A tryptophan sits on one strand of the target, a DUF3223 domain-containing protein, in a site that also takes in two phenylalanines, several aliphatic side chains and some acidic loops. Variants of a 94-residue helical minibinder were compared against this site. Nothing here was measured: every structure and every effect on binding is a prediction.

Target sequence: MTSRLLLALREVVTMSYSLGGLAFATKQKVANHASAVLNRAGLGEVLRGSDESFARDLLAHHPEADRKHGAGIFWITVALIPEWGTRNFLVFREDGSIDNWSIKKCINNLRPEGH

Starting binder: NKKVREVTAEFLKVAKLYNDEKREKGSAPARVTTFYKRVKKDHKKVLQALRDAESEKGKKNKKKRKQYLEDRIRNHKVLIVSFHRFFATVIAQQ

Predicted complex (target, then binder):
Amino acid sequence: MTSRLLLALREVVTMSYSLGGLAFATKQKVANHASAVLNRAGLGEVLRGSDESFARDLLAHHPEADRKHGAGIFWITVALIPEWGTRNFLVFREDGSIDNWSIKKCINNLRPEGH
Amino acid sequence: NKKVREVTAEFLKVAKLYNDEKREKGSAPARVTTFYKRVKKDHKKVLQALRDAESEKGKKNKKKRKQYLEDRIRNHKVLIVSFHRFFATVIAQQ
Repeated sequence: MTSRLLLALREVVTMSYSLGGLAFATKQKVANHASAVLNRAGLGEVLRGSDESFARDLLAHHPEADRKHGAGIFWITVALIPEWGTRNFLVFREDGSIDNWSIKKCINNLRPEGH
Repeated sequence: NKKVREVTAEFLKVAKLYNDEKREKGSAPARVTTFYKRVKKDHKKVLQALRDAESEKGKKNKKKRKQYLEDRIRNHKVLIVSFHRFFATVIAQQ
């Protein structure tokens, strides 16, 4: 009984990150999900539903999130970065400005829930 | 370059849309102006990528420079589509 309770509590605690209503056991699983969102989106398509919620929550963890948000996020799309040939989130702000944010910085700055 | 001429024509449609709004209403919404300036800046990046791909310095890395130009053209087309969506959305809120 006590061991089964401890194992059940451990299983709950191993889901350390919550983003966009989704739970992740590790930062690598968050990174894998971000890659999946980036790869399934059409270039220039506005993120909707859980993909939008995930992206907004992830970007809120950027070390400079307050500065990066600026006037507020109007919508988020996916763009190709020509210098690297890789996809990233493209953030359109309420004031009409556009920026991309380092997903790596966001993921590195994540902290486990309950800490 | 045929692809650059095509995307330049699409950019000029964006410029016309923006300038027509300014004429009809006296000004464009500030956030539309901000986005338009970004589309214009991105068009300049396409033109620079073309110059780089056709220069004597570009001959050294011809394949890489051509790929970069292609990626710039593709991104510019996407940004233009995004502008049309943003413009329509903002005007509908007016």

Each candidate was built from, and compared with, the best design up to that point, called the parent sequence. All substitutions were in the binder.

The first candidate was F86Y, on helix 3, where the phenylalanine lay against target F74 and G96. It was a large loss for predicted binding. No reliable bound arrangement emerged, which suggests that this spot could not fit or satisfy an added hydroxyl.

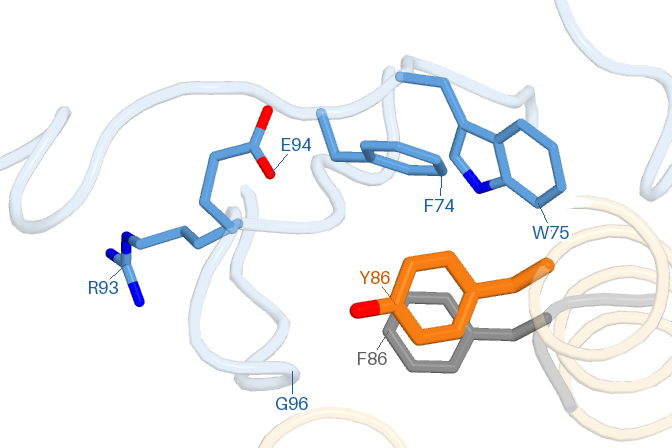
F86Y, with the old side chain in gray, the new one in orange, and target residues including F74, W75 and G96 in blue. In every panel, a dashed line is a polar contact in that particular model; the text follows the consensus of the predictions, so the two can differ.

Y68V/V78D/F86L changed three helix 3 residues: Y68 had touched target P82, V78 target L43 and G44, and F86 target F74 and G96. Set against the parent sequence, its modelled binding was far inferior. The binder could not be placed with confidence. Shrinking two rings and charging a nonpolar contact could each have hurt.

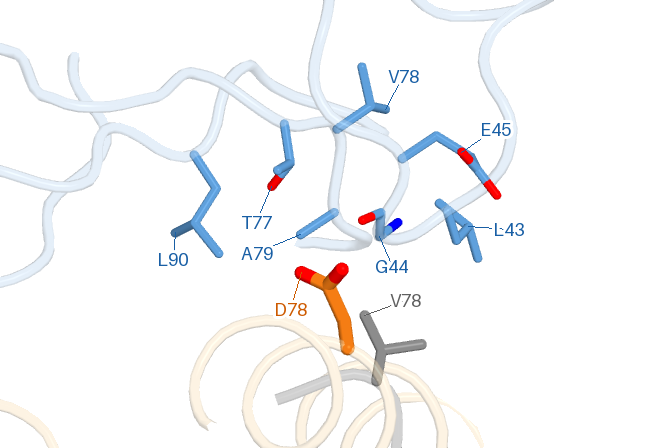
V78D among target residues including L43, G44, A79 and L90.

L12D replaced a helix 1 leucine that had no regular contact with the target. Predicted engagement intensified greatly, and this became the parent sequence. The aspartate made no lasting contact either, so the contacts do not explain the gain; an effect on the binder's own fold is one possibility.

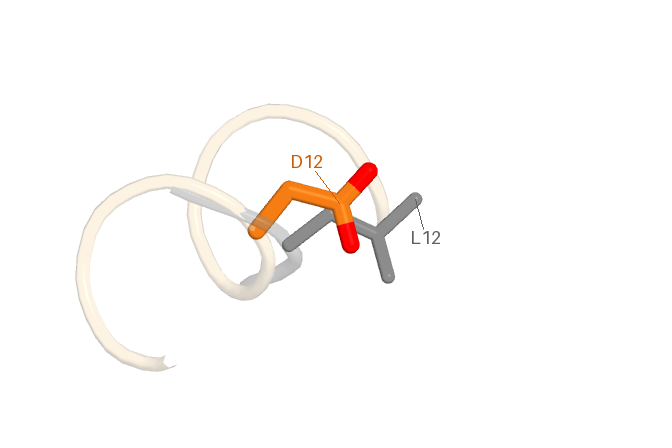
L12D, with no target residue near enough to be drawn.

F35H altered a helix 2 ring that rested on target F92, G96 and I98. The computed verdict was impairment. Histidine reached the same three residues, but binder R31 lost its salt bridge to target E94. A smaller, more polar ring probably suited this hydrophobic patch less well.

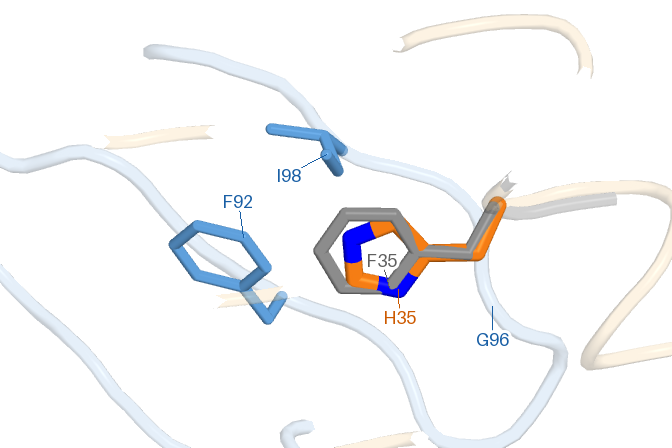
F35H beside target F92, G96 and I98.

R85K exchanged a helix 3 arginine that hydrogen-bonded to the backbone of target G44 and leaned on target W75. Its predicted affinity trailed the parent's by a wide margin. Lysine kept the charge but held no steady contact. The position seemed to need arginine's reach and flat guanidinium group, which can donate hydrogen bonds while lying against a ring.

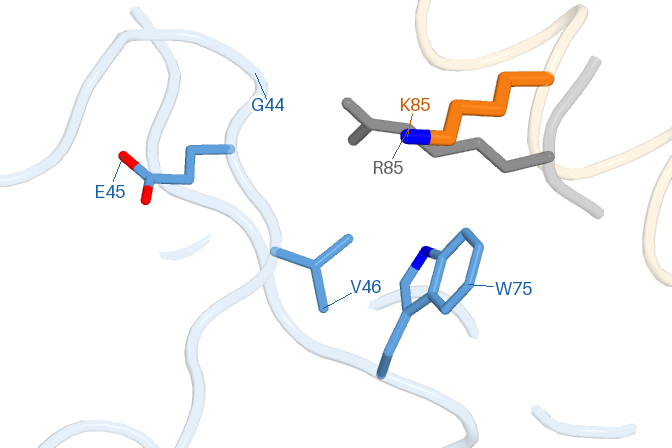
R85K near target G44, E45, V46 and W75.

Y68R/R72M/N75D replaced three helix 3 residues gathered around target P82, with R72 also forming a salt bridge to target E83. Modelled binding deteriorated sharply. M72 still touched P82 but could not make the salt bridge, R68 only grazed E83, and D75 just brushed target A79 and L80. A looser hold on this loop was the likely cause, though no single substitution can be blamed.

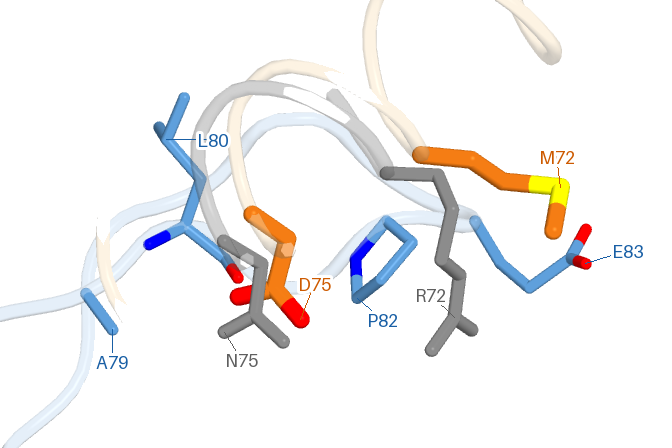
N75D and R72M with target A79, L80, P82 and E83.

R74E reversed the charge of a helix 3 residue lying against target L43 and L80. It was a gain for predicted binding and was carried forward alongside L12D. The glutamate made only glancing contact with L43, so better packing was an unlikely explanation. Removing a bulky cation from beside two leucines, or from an already very basic helix, may have helped.

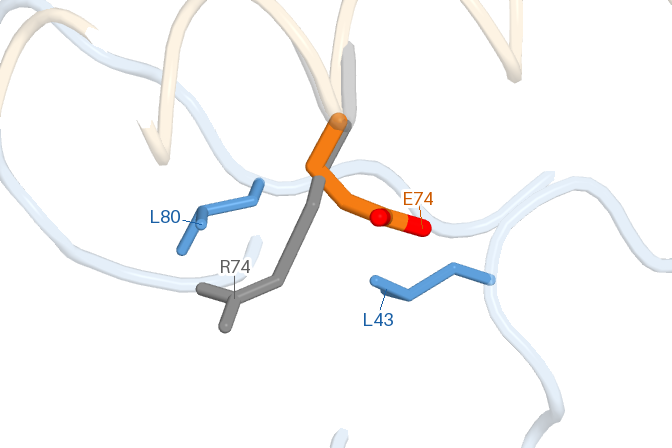
R74E beside target L43 and L80.

N75Y replaced a helix 3 asparagine that hydrogen-bonded to the backbone of target L80 and touched target P82. Compared with the parent sequence, its computed binding was far inferior. The binder shifted, the tyrosine settled against target L90, and binder D71 lost contact with L80. Apparently the phenol could not be accommodated in the existing arrangement, and its new contact did not repay the lost hydrogen bond.

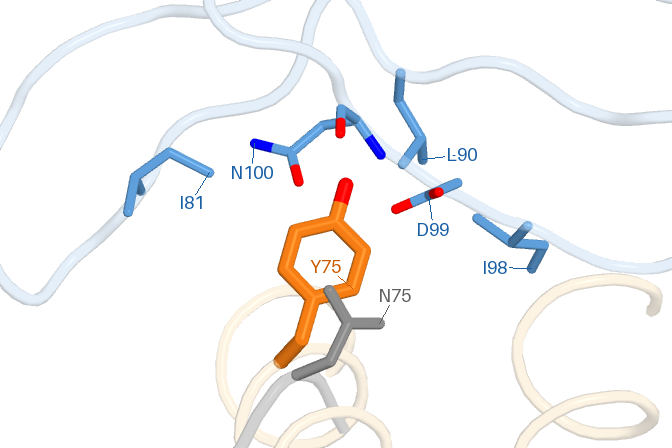
N75Y, with the old binder overlaid on the new pose, near target residues including I81, L90 and I98.

R38L changed a helix 2 arginine that lay along target I98 and hydrogen-bonded to its backbone. Predicted engagement waned severely. Leucine touched target S97 and I98 without that bond, and binder L79 came away from target F92. A purely nonpolar side chain was probably a poor partner for this exposed stretch of backbone.

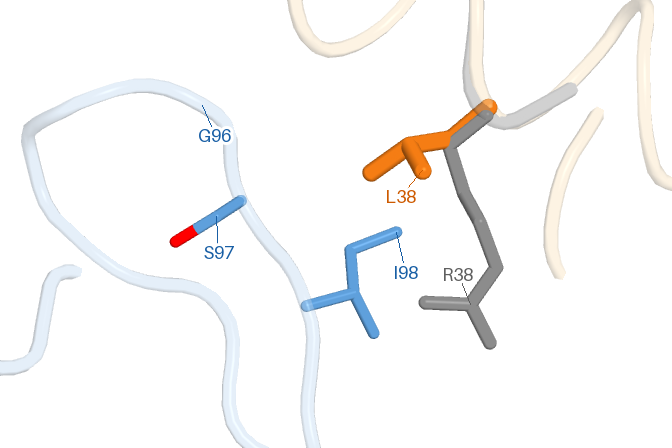
R38L next to target G96, S97 and I98.

Y68M swapped the helix 3 tyrosine resting on target P82. The modelled verdict was no change, and the parent sequence was retained. Methionine covered the same proline, suggesting that a flexible nonpolar chain could stand in for the ring.

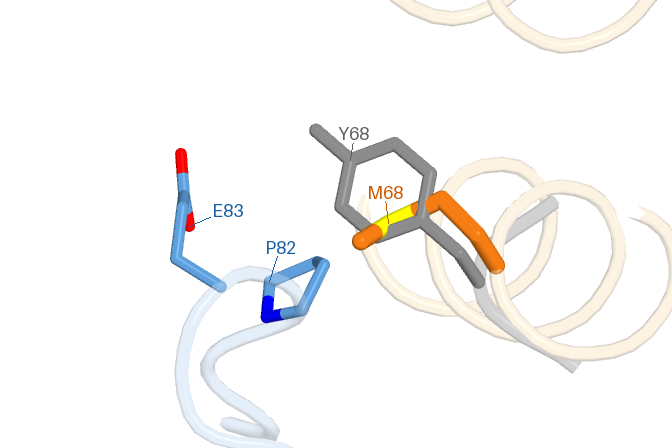
Y68M beside target P82 and E83.

N75I again replaced the asparagine that bonded to the target L80 backbone and touched P82. Its expected affinity fell far behind the parent's. No dependable complex was obtained. Isoleucine's side chain cannot make the hydrogen bond, and its branch close to the helix backbone may have fitted badly.

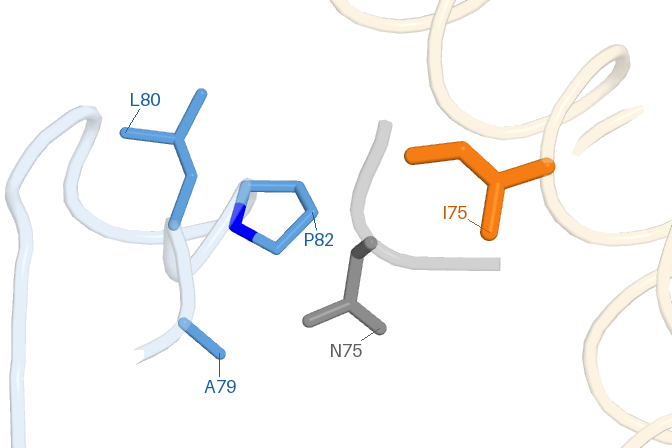
N75I, overlaid on the earlier design's pose, with target A79, L80 and P82.

A15S/R38Q/D71N spanned all three helices. A15 had no steady target contact, R38 bonded to the backbone of target I98, and D71 touched target L80 and P82. Predicted binding held steady, and the candidate was not kept. Q38 stayed against I98 without the hydrogen bond, while N71 kept both contacts and added a bond to the P82 backbone. Binder Y68 gained contact with target E83, binder R72 lost its salt bridge there, and binder N75 moved its packing from P82 to L80. Gains and losses may have cancelled, but in this combination the I98 hydrogen bond was dispensable.

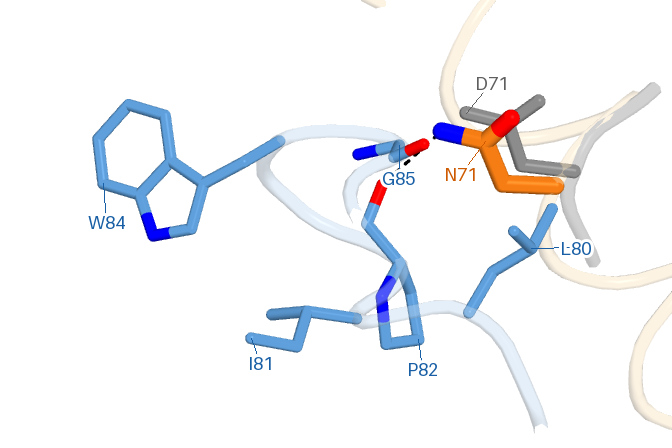
D71N with target L80, I81, P82, W84 and G85.

E74G removed the side chain that only skimmed target L43. It was neutral for computed binding, so glutamate stayed. Glycine had no persistent contact, which suggests that the earlier gain came from losing arginine more than from acquiring a negative charge.

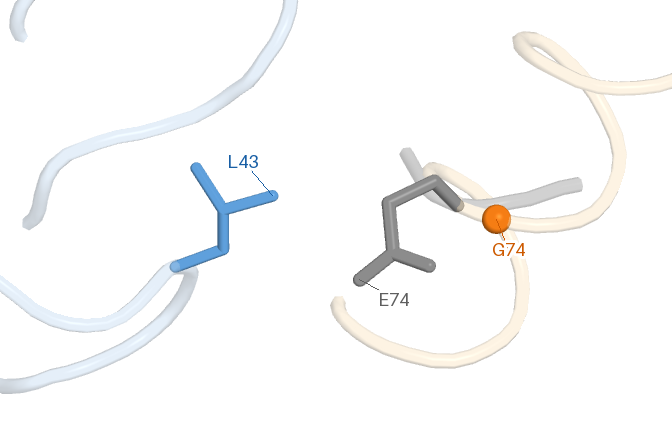
E74G near target L43.

R31Y/F35Q/R38Q altered the face of helix 2. R31 had paired with target E94 and touched D95, F35 had covered target F92, G96 and I98, and R38 had bonded to the I98 backbone. Against the parent sequence, predicted binding was much inferior. Y31 kept only the D95 contact. Q35 retained its neighbours and bonded to the G96 backbone, while Q38 touched target S97 and bonded to the I98 backbone. Binder L79 moved from target F92 to I98, and binder F86 lost target W75. The hydrogen bonds apparently could not offset losing a salt bridge and an aromatic ring together.

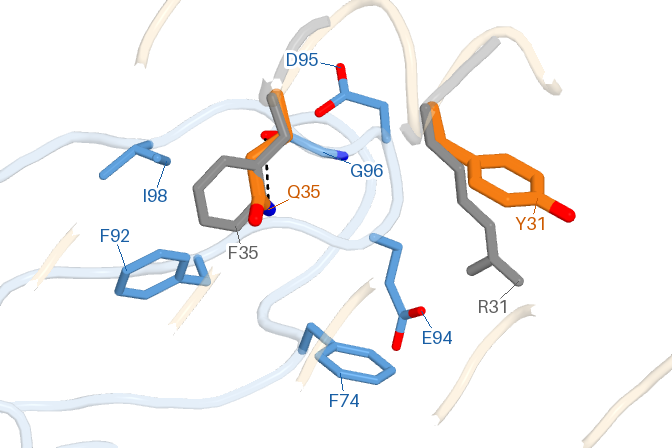
F35Q and R31Y with target residues including F92, E94, D95, G96 and I98.

K22L/N75F/S82N changed a helix 1 lysine with no regular target contact, the asparagine bonded to target L80, and a helix 3 serine touching target F92. Modelled engagement intensified, and all three substitutions entered the parent sequence. F75 gave up the backbone bond but nestled among target A79, I81, P82 and L90. N82 kept the F92 contact and hydrogen-bonded to target W75 and the G44 backbone, while binder L79 gained target I98. Both the ring packing and the new bonds were plausible contributors, but neither was tested alone. The contrast with N75Y could reflect the absent hydroxyl or the accompanying substitutions.

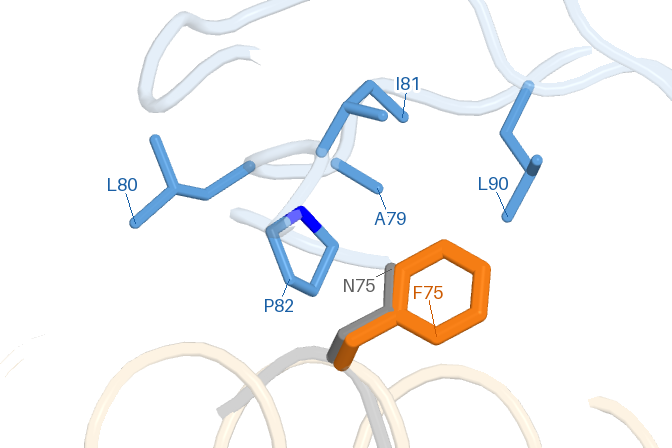
N75F among target A79, L80, I81, P82 and L90.

D71N was then tried alone, at the aspartate touching target L80 and P82. The predicted verdict was no change, and aspartate was retained. Asparagine bonded to the P82 backbone and stayed against that proline but lost L80, apparently an even trade.

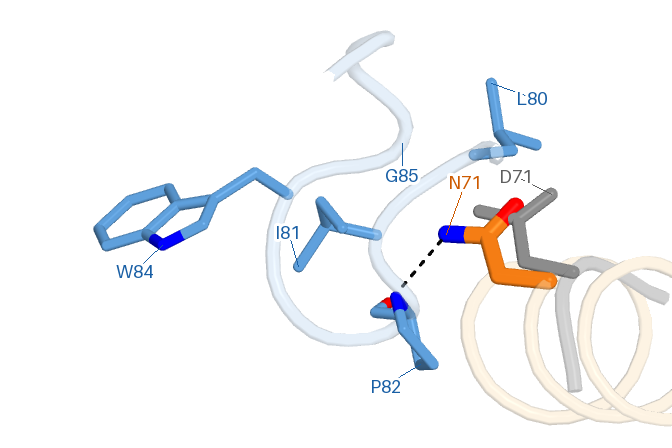
D71N beside target residues including L80, I81 and P82.

K37N/L50Q/T89I combined two helix 2 positions lacking steady target contacts with a helix 3 threonine that touched target F74. Its computed affinity roughly equalled that of the parent sequence, which stayed in place. N37 and Q50 remained out of contact, and I89 reached both target F74 and W75. The extra nonpolar contact brought no evident benefit in this combination.

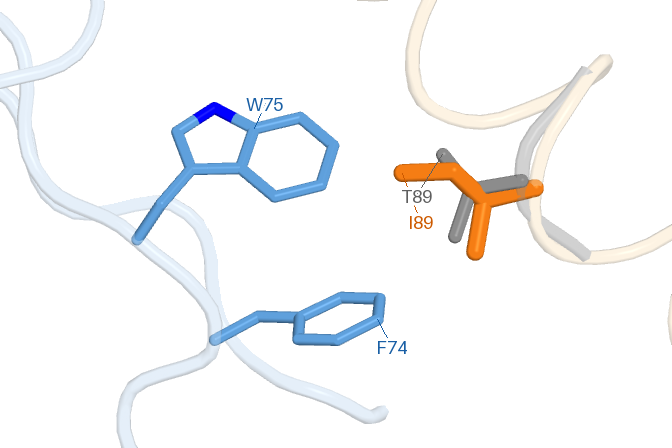
T89I beside target F74 and W75.

F86I replaced the ring that by now lay against target F74, W75 and G96. Predicted binding deteriorated drastically. The model gave no trustworthy placement of the binder. Taken with tyrosine, and with leucine in a triple substitution, this suggests that the site needed phenylalanine's flat shape as well as its nonpolar character.

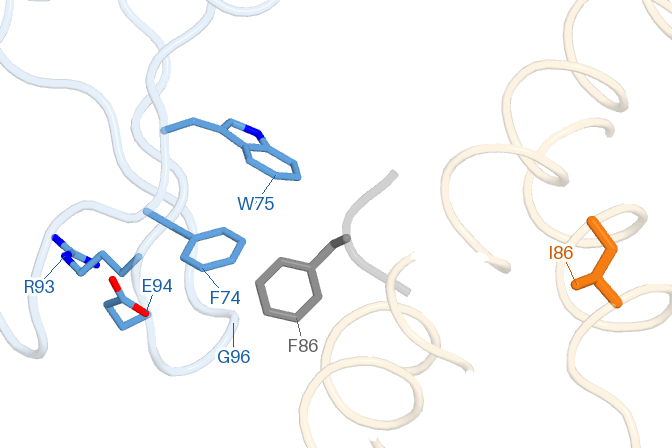
F86I, overlaid on the earlier design's pose, with target residues including F74, W75 and G96.

N19F/F75D/Q93E changed two residues without steady target contacts, on helices 1 and 3, along with the ring seated among target A79, I81, P82 and L90. It was a large loss for modelled binding. No convincing bound structure resulted. Putting a carboxylate into that hydrophobic patch was the likeliest cause, although it was not tested separately.

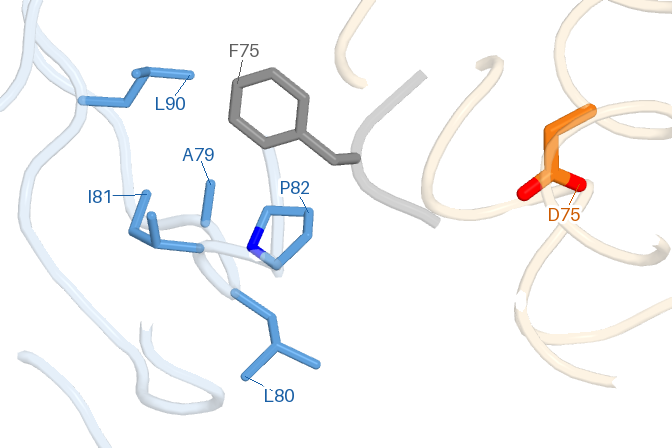
F75D, overlaid on the earlier design's pose, with target A79, L80, I81, P82 and L90.

The best design overall carried L12D/K22L/R74E/N75F/S82N. It was predicted to bind far better than the starting binder, and its interface was modelled with confidence.

Final binder: NKKVREVTAEFDKVAKLYNDELREKGSAPARVTTFYKRVKKDHKKVLQALRDAESEKGKKNKKKRKQYLEDRIEFHKVLIVNFHRFFATVIAQQ

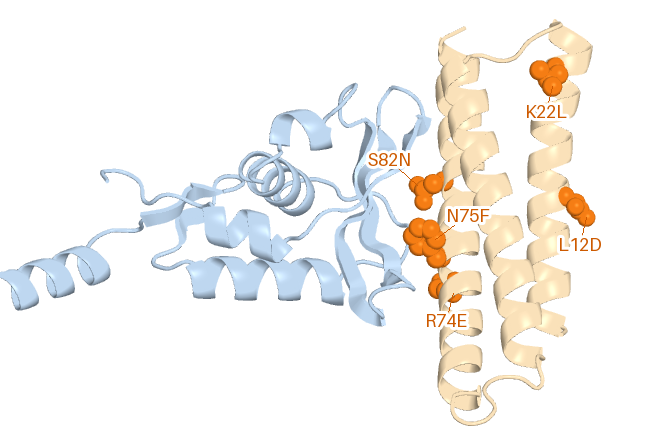
The whole final complex, with the target in pale blue, the binder in pale orange, and side chains that differ from the start as orange spheres.

For this target, the predictions favored a binder that laid helices 2 and 3 across the site and presented three phenylalanines: F35 on target F92 and I98, F86 on target F74 and W75, and F75 among target A79, I81, P82 and L90. The support for binder F75 came only together with L22 and N82. Around those rings they favored well-placed polar groups, with binder R85 and N82 addressing target G44 and W75, and binder R38 meeting the backbone of target I98. Binder R31 and R72 paired with target E94 and E83, though neither was tested alone. Away from the interface, aspartate was strongly preferred to leucine at binder position 12.

The predictions left some freedom in the binder, accepting methionine at 68, asparagine at 71, glycine at 74 and, within combinations, glutamine at 38 and isoleucine at 89. They argued against histidine at 35, leucine at 38, arginine at 74, lysine at 85, tyrosine or isoleucine at 75, and every replacement tried for F86. They also disfavored each combination that put aspartate at binder position 75 or 78, facing the target's nonpolar surface.